The target is a molybdopterin synthase sulfur carrier subunit from Clostridia: MQVKVKLLGILSFTYPAFSKFRYVEIEKGETVRDLQERLGLPVNEVHFISVNGKMVEEDYVLSDKDEVIFFPNVSGG

The starting antibody Fv reads: VH: QVQLVQSGAEVKKPGASVKVSCKAFGYTFTDYFIHWVRQAPGQGLEWVGWIDAFSGSTNYAQKFQGRVTMTRDTSISTAYMELSRLRSDDTAVYYCARFDFRKLAADIWGQGTMVTVSS VL: DIQMTQSPSSVSASVGDRVTIACRASESIGSYLNWYQQRPGKAPQLLIYAASTLQSGVPSRFSGSGSGTDFTLTINSLQPEDFATYYCQQLFYLRSTFGGGTKLEIK

The two are predicted to dock like this:
């Protein structure tokens, strides 16, 4: 099953493959934390995560066709 | 000094479009989102949408989808909101606000732009 | 859309009073709740974010509490400059919404 992933702010520059929505294969029962780890997004670079327009915690279990957005943690401020 | 300065008041006829500008001063424009919020006379605040000043990505309230376009020009630290097919109930003060996604809050507001739509 | 209900819609109070303003969400929003103050003829100003965190420069007489569906803004020892309209805002959904406002008037 697949989810769509997009990165915003500085993350879209650092990881340009996800500057637009891109499909990512996931396993049944995979969480947002699991996805973040597989994508190589360090905990300190992401501040908020949304699924289908709704803020979620890292233990959220993903479903097929979920729309996932990672928001940066701006450390240069 | 950190501030947002908006363009001046507009008077429009129904069916026209308006484009409001919002120029940022005193901070790194691309580090923040810009939210647009409107307020009809005597009424509460209504969220219109946001733009990520870095990527240009947008998100609009459903009622404005298809009528609103938010853009920015990073070279002059300016955000824009264009609202098309205006009608009398679009008469409102339109605010831009610097939105800190680390707080998920609008911490600096522009002075507001009055848009009047009358036949 | 998530509904944000503020109560009361208006309140009359005197300088020195303690005032409590409520905001209720139609579903749980965790702590994704902001409070704004709008003085007559002025732009809104951020008071509180993340339900209870005071914005820099906001007097300590303001406090926020709550999580889930029920939130309160409290003003201890009301000052003349506090007569304004107060709005809550949910940020749980990316398509944010505001409460209808609470107008605080001088008695």

The site centres on the target's strand residues F48, S50 and F71, bordered by L8 to F13, G53 to M55, and the tail from P72 onward. Antibody residues always carry VH or VL, all others are the target's, and numbering is sequential along each chain. Every structure and binding outcome here comes from computation, not experiment. Each mutant is built on and compared with the template, the best design so far.

What happens with VH S55->Y + VH L104->P, where the serine grazes target L8 and S12 and the leucine rests on F48 and M55? Predicted binding is greatly reduced, and no reliable pose emerges. Proline may distort CDR-H3 or tyrosine may crowd its neighbours, but their effects cannot be separated.

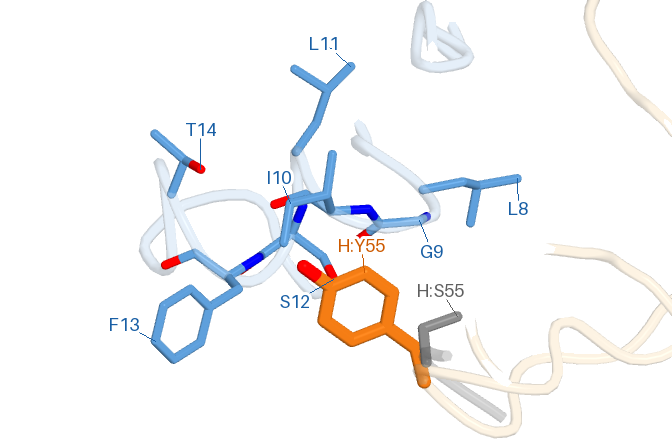
VH S55->Y is overlaid on the template's pose near target L8 and S12, with the old side chain gray, the new orange and target residues blue. Each close-up shows one of several predicted models, with close polar atoms joined by dashes; the description keeps to bonds found in a majority of the models.

How does VH L104->N fare, putting a similarly sized amide where leucine meets target F48 and M55? The modelled interaction gets weaker, and the pose is uncertain. A polar group probably makes a poor partner for these two greasy side chains.

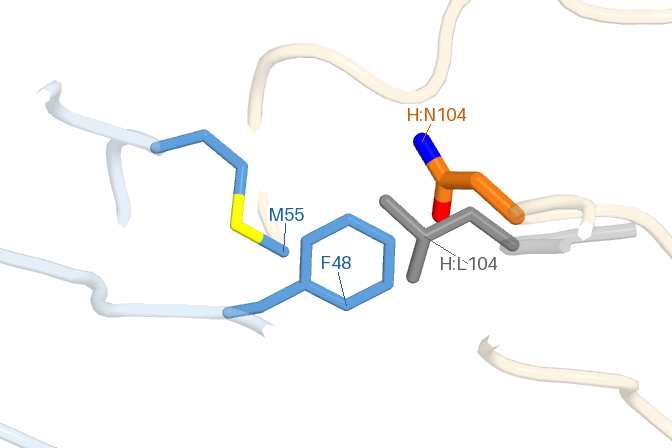
VH L104->N is shown beside target F48 and M55.

What about VH L104->M + VL F92->P, which changes that same leucine and a phenylalanine that lies against target K54 and M55, bonding backbone to backbone with M55? Predicted affinity is lower. There is no dependable pose to inspect, but proline lacks both the aromatic ring and a backbone NH, making it a plausible cause.

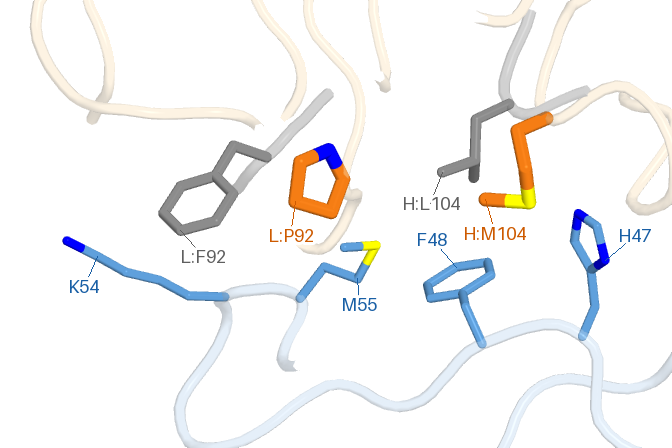
VH L104->M + VL F92->P appears with target F48, K54 and M55.

What follows when VH F101->G removes the ring that sits on target P72? The substitution is predicted to be deleterious. The complex cannot be placed with confidence; glycine likely gives up nonpolar contact while loosening the loop.

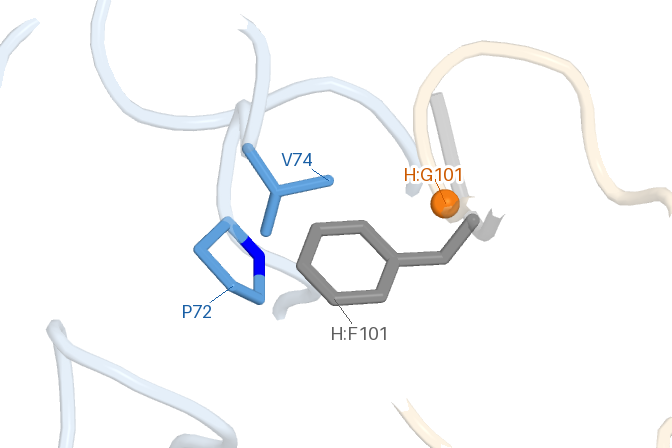
VH F101->G is drawn near target P72 and V74.

How does the site respond to VH F101->E + VH R102->D? The phenylalanine covers target P72, while the arginine leans on H47 and V74, hydrogen bonding to H47 through its own backbone and to the backbone of V74. The modelled interaction gets much weaker, leaving no trustworthy pose. Two carboxylates may be costly to bury against this partly nonpolar surface.

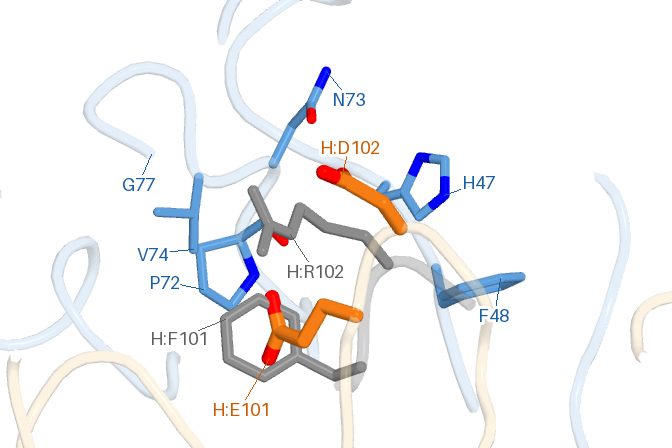
VH F101->E + VH R102->D is overlaid on the template's pose near target H47, P72 and V74.

What does VH L104->M do alone, at the leucine touching target F48 and M55? Predicted binding is essentially unchanged, and the template keeps leucine. Methionine reaches both residues, so a comparable hydrophobic side chain seems sufficient. This also points to VL F92->P as the liability in the earlier pair.

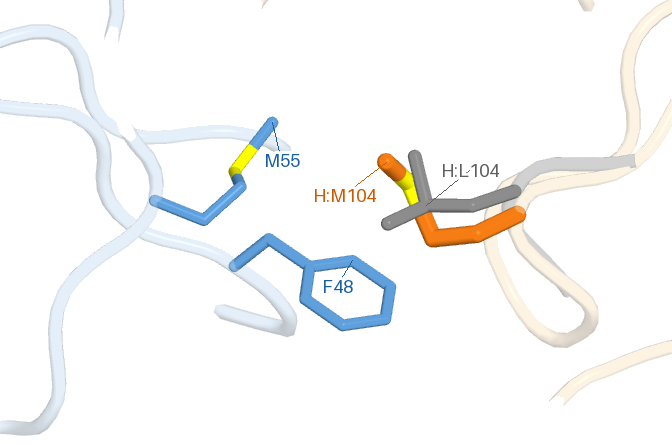
VH L104->M is shown against target F48 and M55.

What of VH F101->L + VL L91->V, which trims the residue on target P72 and one that only brushes M55? Predicted affinity is higher, and this mutant becomes the template. VH L101 still lies on P72 and VL V91 still skims M55, so the contacts do not explain the gain, and neither substitution can take sole credit.

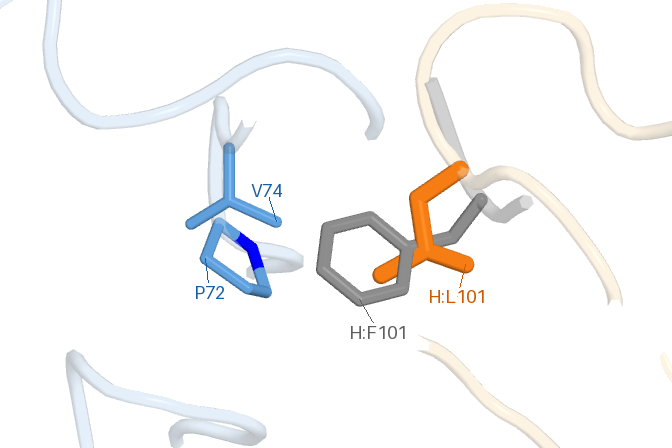
VH F101->L appears beside target P72 and V74.

What does VH D31->N change, when the aspartate scarcely reaches target V74 and S75? Predicted binding is improved, and the substitution joins the template. Asparagine now settles against V74, perhaps because a neutral amide sheds water more readily than a carboxylate beside a nonpolar group.

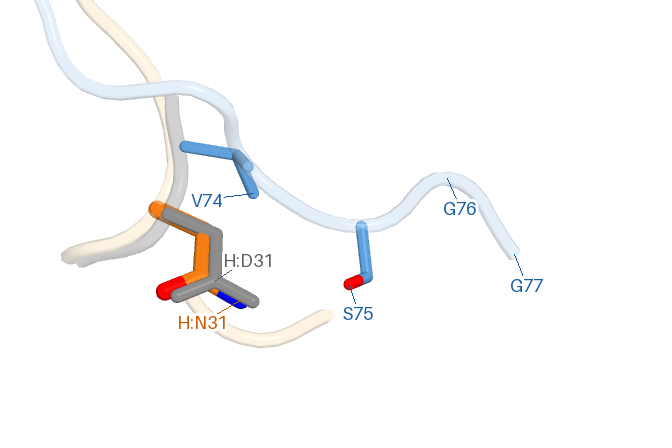
VH D31->N is drawn with the target's tail, V74 to G77.

How about VH N31->D + VH F54->M, replacing the asparagine on target V74 and the ring spanning G9, I10 and F13? Predicted affinity is far lower. Aspartate hardly meets V74, and methionine keeps G9 and I10 but misses F13. Undoing the previous gain presumably costs something, and losing the contact between aromatic rings may add to it.

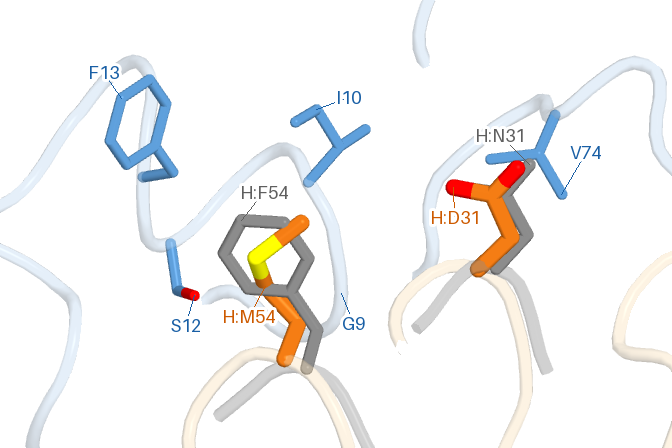
VH N31->D + VH F54->M is shown with target G9, I10, F13 and V74.

What results from VL L94->Y, where leucine nestles among target S50, G53 and F71 and shares a backbone hydrogen bond with G53? It is predicted to be strongly deleterious. Tyrosine holds on to G53 but loses S50 and F71, suggesting that its long, rigid ring does not fit. Elsewhere VH Y32 meets G76, VL Y93 meets G53 and VL E27 forms a salt bridge with K54, without making up the loss.

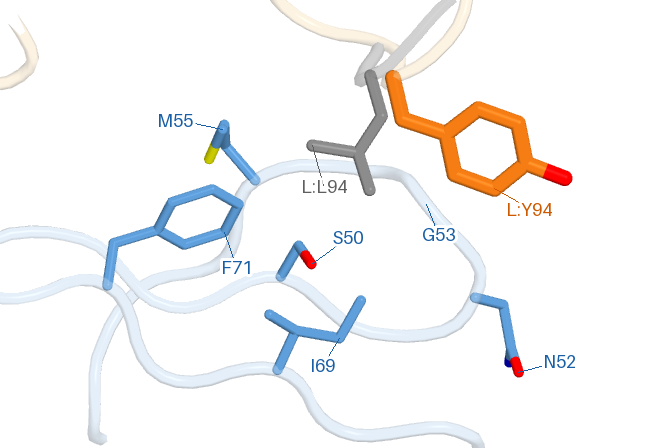
VL L94->Y appears among target S50, G53 and F71.

What should we expect from VH N31->Q + VH D52->N, lengthening the amide on target V74 and neutralising the aspartate bonded to the backbone of G9? Predicted binding is sharply reduced, with no well-defined pose. Asparagine may accept that hydrogen bond less well, or glutamine may be too long; the pair cannot tell us which.

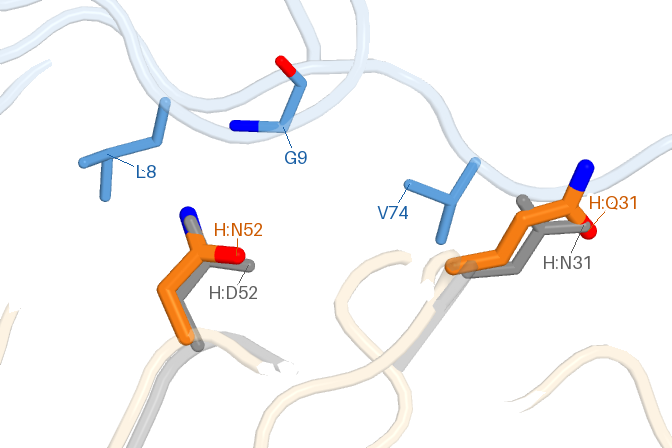
VH N31->Q + VH D52->N is drawn near target L8, G9 and V74.

And VH R102->S + VL Y32->N, exchanging the arginine along target H47 and V74 and the tyrosine over F48 and M55? The modelled interaction gets far weaker. The arrangement is unresolved, but short polar side chains would probably leave both patches poorly covered.

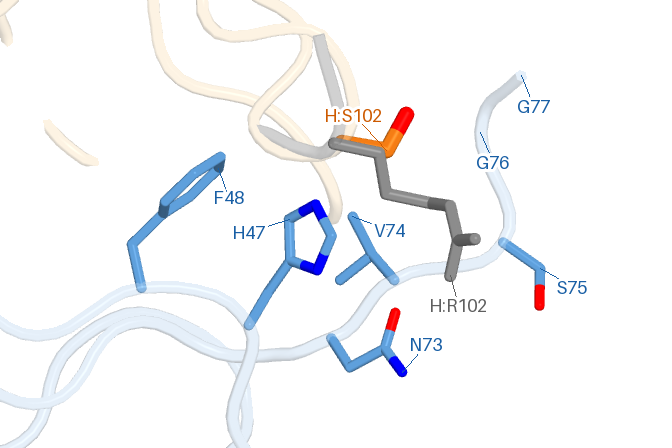
VH R102->S is shown near target H47, N73 and V74.

What is the effect of VH A106->F, at an alanine with no lasting target contact? Predicted affinity is much lower. Phenylalanine makes no stable contact either, yet VH L101 gains F48 and a backbone hydrogen bond to H47, while VH L104 loses M55 and VL Y32 loses F48. The added bulk seems to rearrange CDR-H3 and its neighbours.

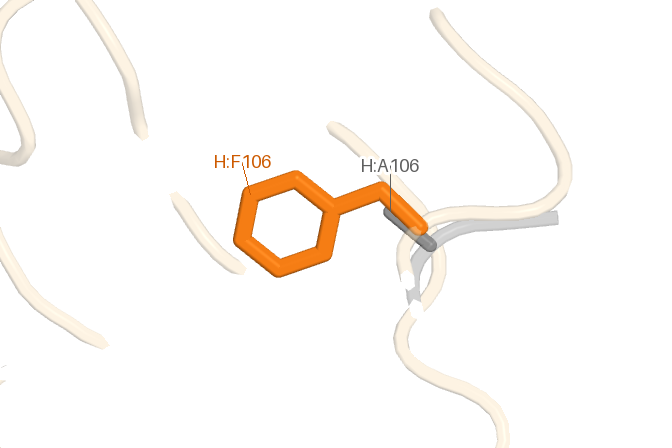
VH A106->F is shown with no target residue near enough to draw.

What comes of VL Y93->D, where tyrosine lies along target K54? The modelled interaction gets stronger, and this mutant becomes the template. Aspartate forms a salt bridge with K54, as does VL E27, and VH Y32 now touches G76 and hydrogen bonds to its backbone. Charge pairing with the lysine is the likely reason, possibly helped by the tail contact.

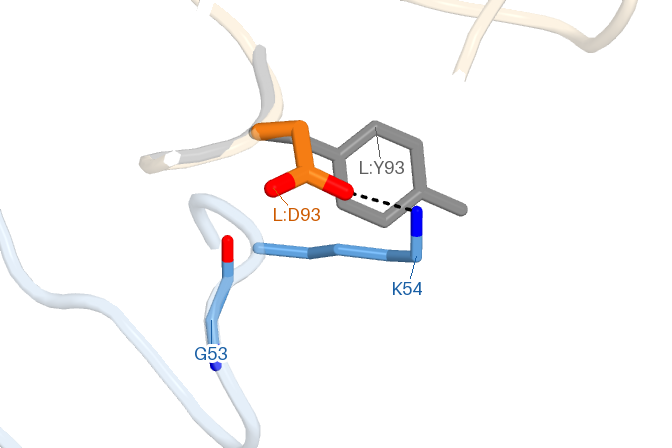
VL Y93->D appears beside target G53 and K54.

Where does VH R102->E + VL F92->L lead? The arginine now lines target H47, V74 and S75, hydrogen bonding to N73 and, by its backbone, to H47; the phenylalanine covers K54 and M55. The pair is predicted to be strongly deleterious. Leucine preserves the phenylalanine's contacts, backbone bond included. Glutamate keeps H47 and hydrogen bonds to S75, but gives up N73 and V74, while VH Y32 loses G76. That suggests a loosened hold on the tail, although neither substitution is tested alone.

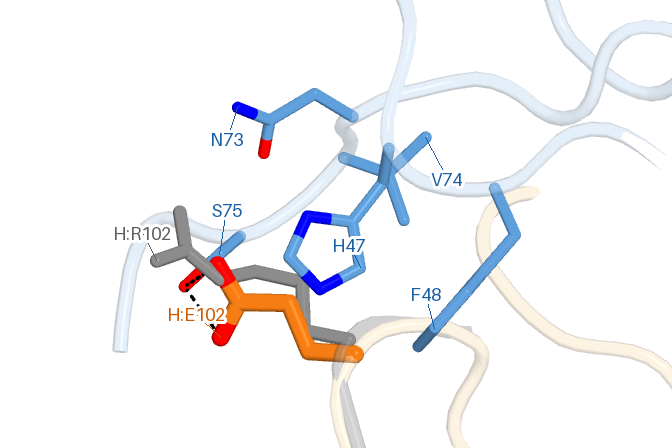
VH R102->E is drawn with target H47, N73, V74 and S75.

The best design overall carries VH D31->N + VH F101->L + VL L91->V + VL Y93->D, with a confidently modelled interface and much higher predicted affinity than the start: VH: QVQLVQSGAEVKKPGASVKVSCKAFGYTFTNYFIHWVRQAPGQGLEWVGWIDAFSGSTNYAQKFQGRVTMTRDTSISTAYMELSRLRSDDTAVYYCARFDLRKLAADIWGQGTMVTVSS VL: DIQMTQSPSSVSASVGDRVTIACRASESIGSYLNWYQQRPGKAPQLLIYAASTLQSGVPSRFSGSGSGTDFTLTINSLQPEDFATYYCQQVFDLRSTFGGGTKLEIK

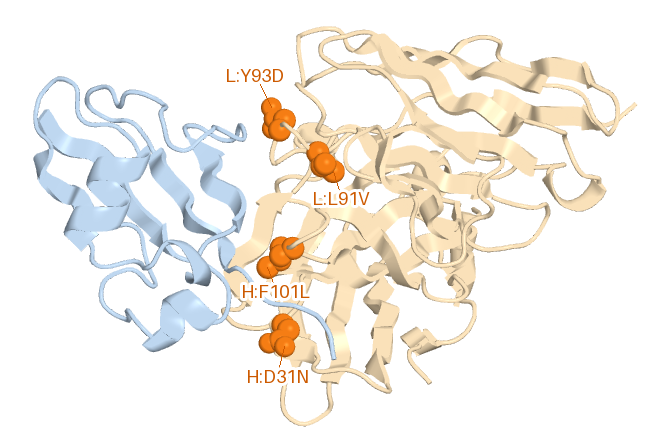
The whole complex shows the target in pale blue and the antibody in pale orange, with side chains changed from the start as orange spheres.

So what does this target want? The predictions favor nonpolar cover for target F48 and M55: leucine or methionine at VH 104, alongside VL Y32 and VL F92. They favor leucine at VL 94 against S50 and F71, and a hydrophobic residue at VH 101 on P72, best as leucine in combination with VL V91. The aromatic VH F33, VH W50 and VH F54 cover the region from L8 to F13, though the first two are never varied.

Around that core, the predictions favor aspartate at VL 93 for K54, neutral asparagine at VH 31 near V74, and keeping VH D52 at the G9 backbone and VH R102 along the tail, these last two judged only from paired substitutions. They argue against proline or glycine at the contact positions tried, acids at VH 101 and VH 102, small polar residues facing F48 and M55, and bulky rings at VL 94 or VH 106.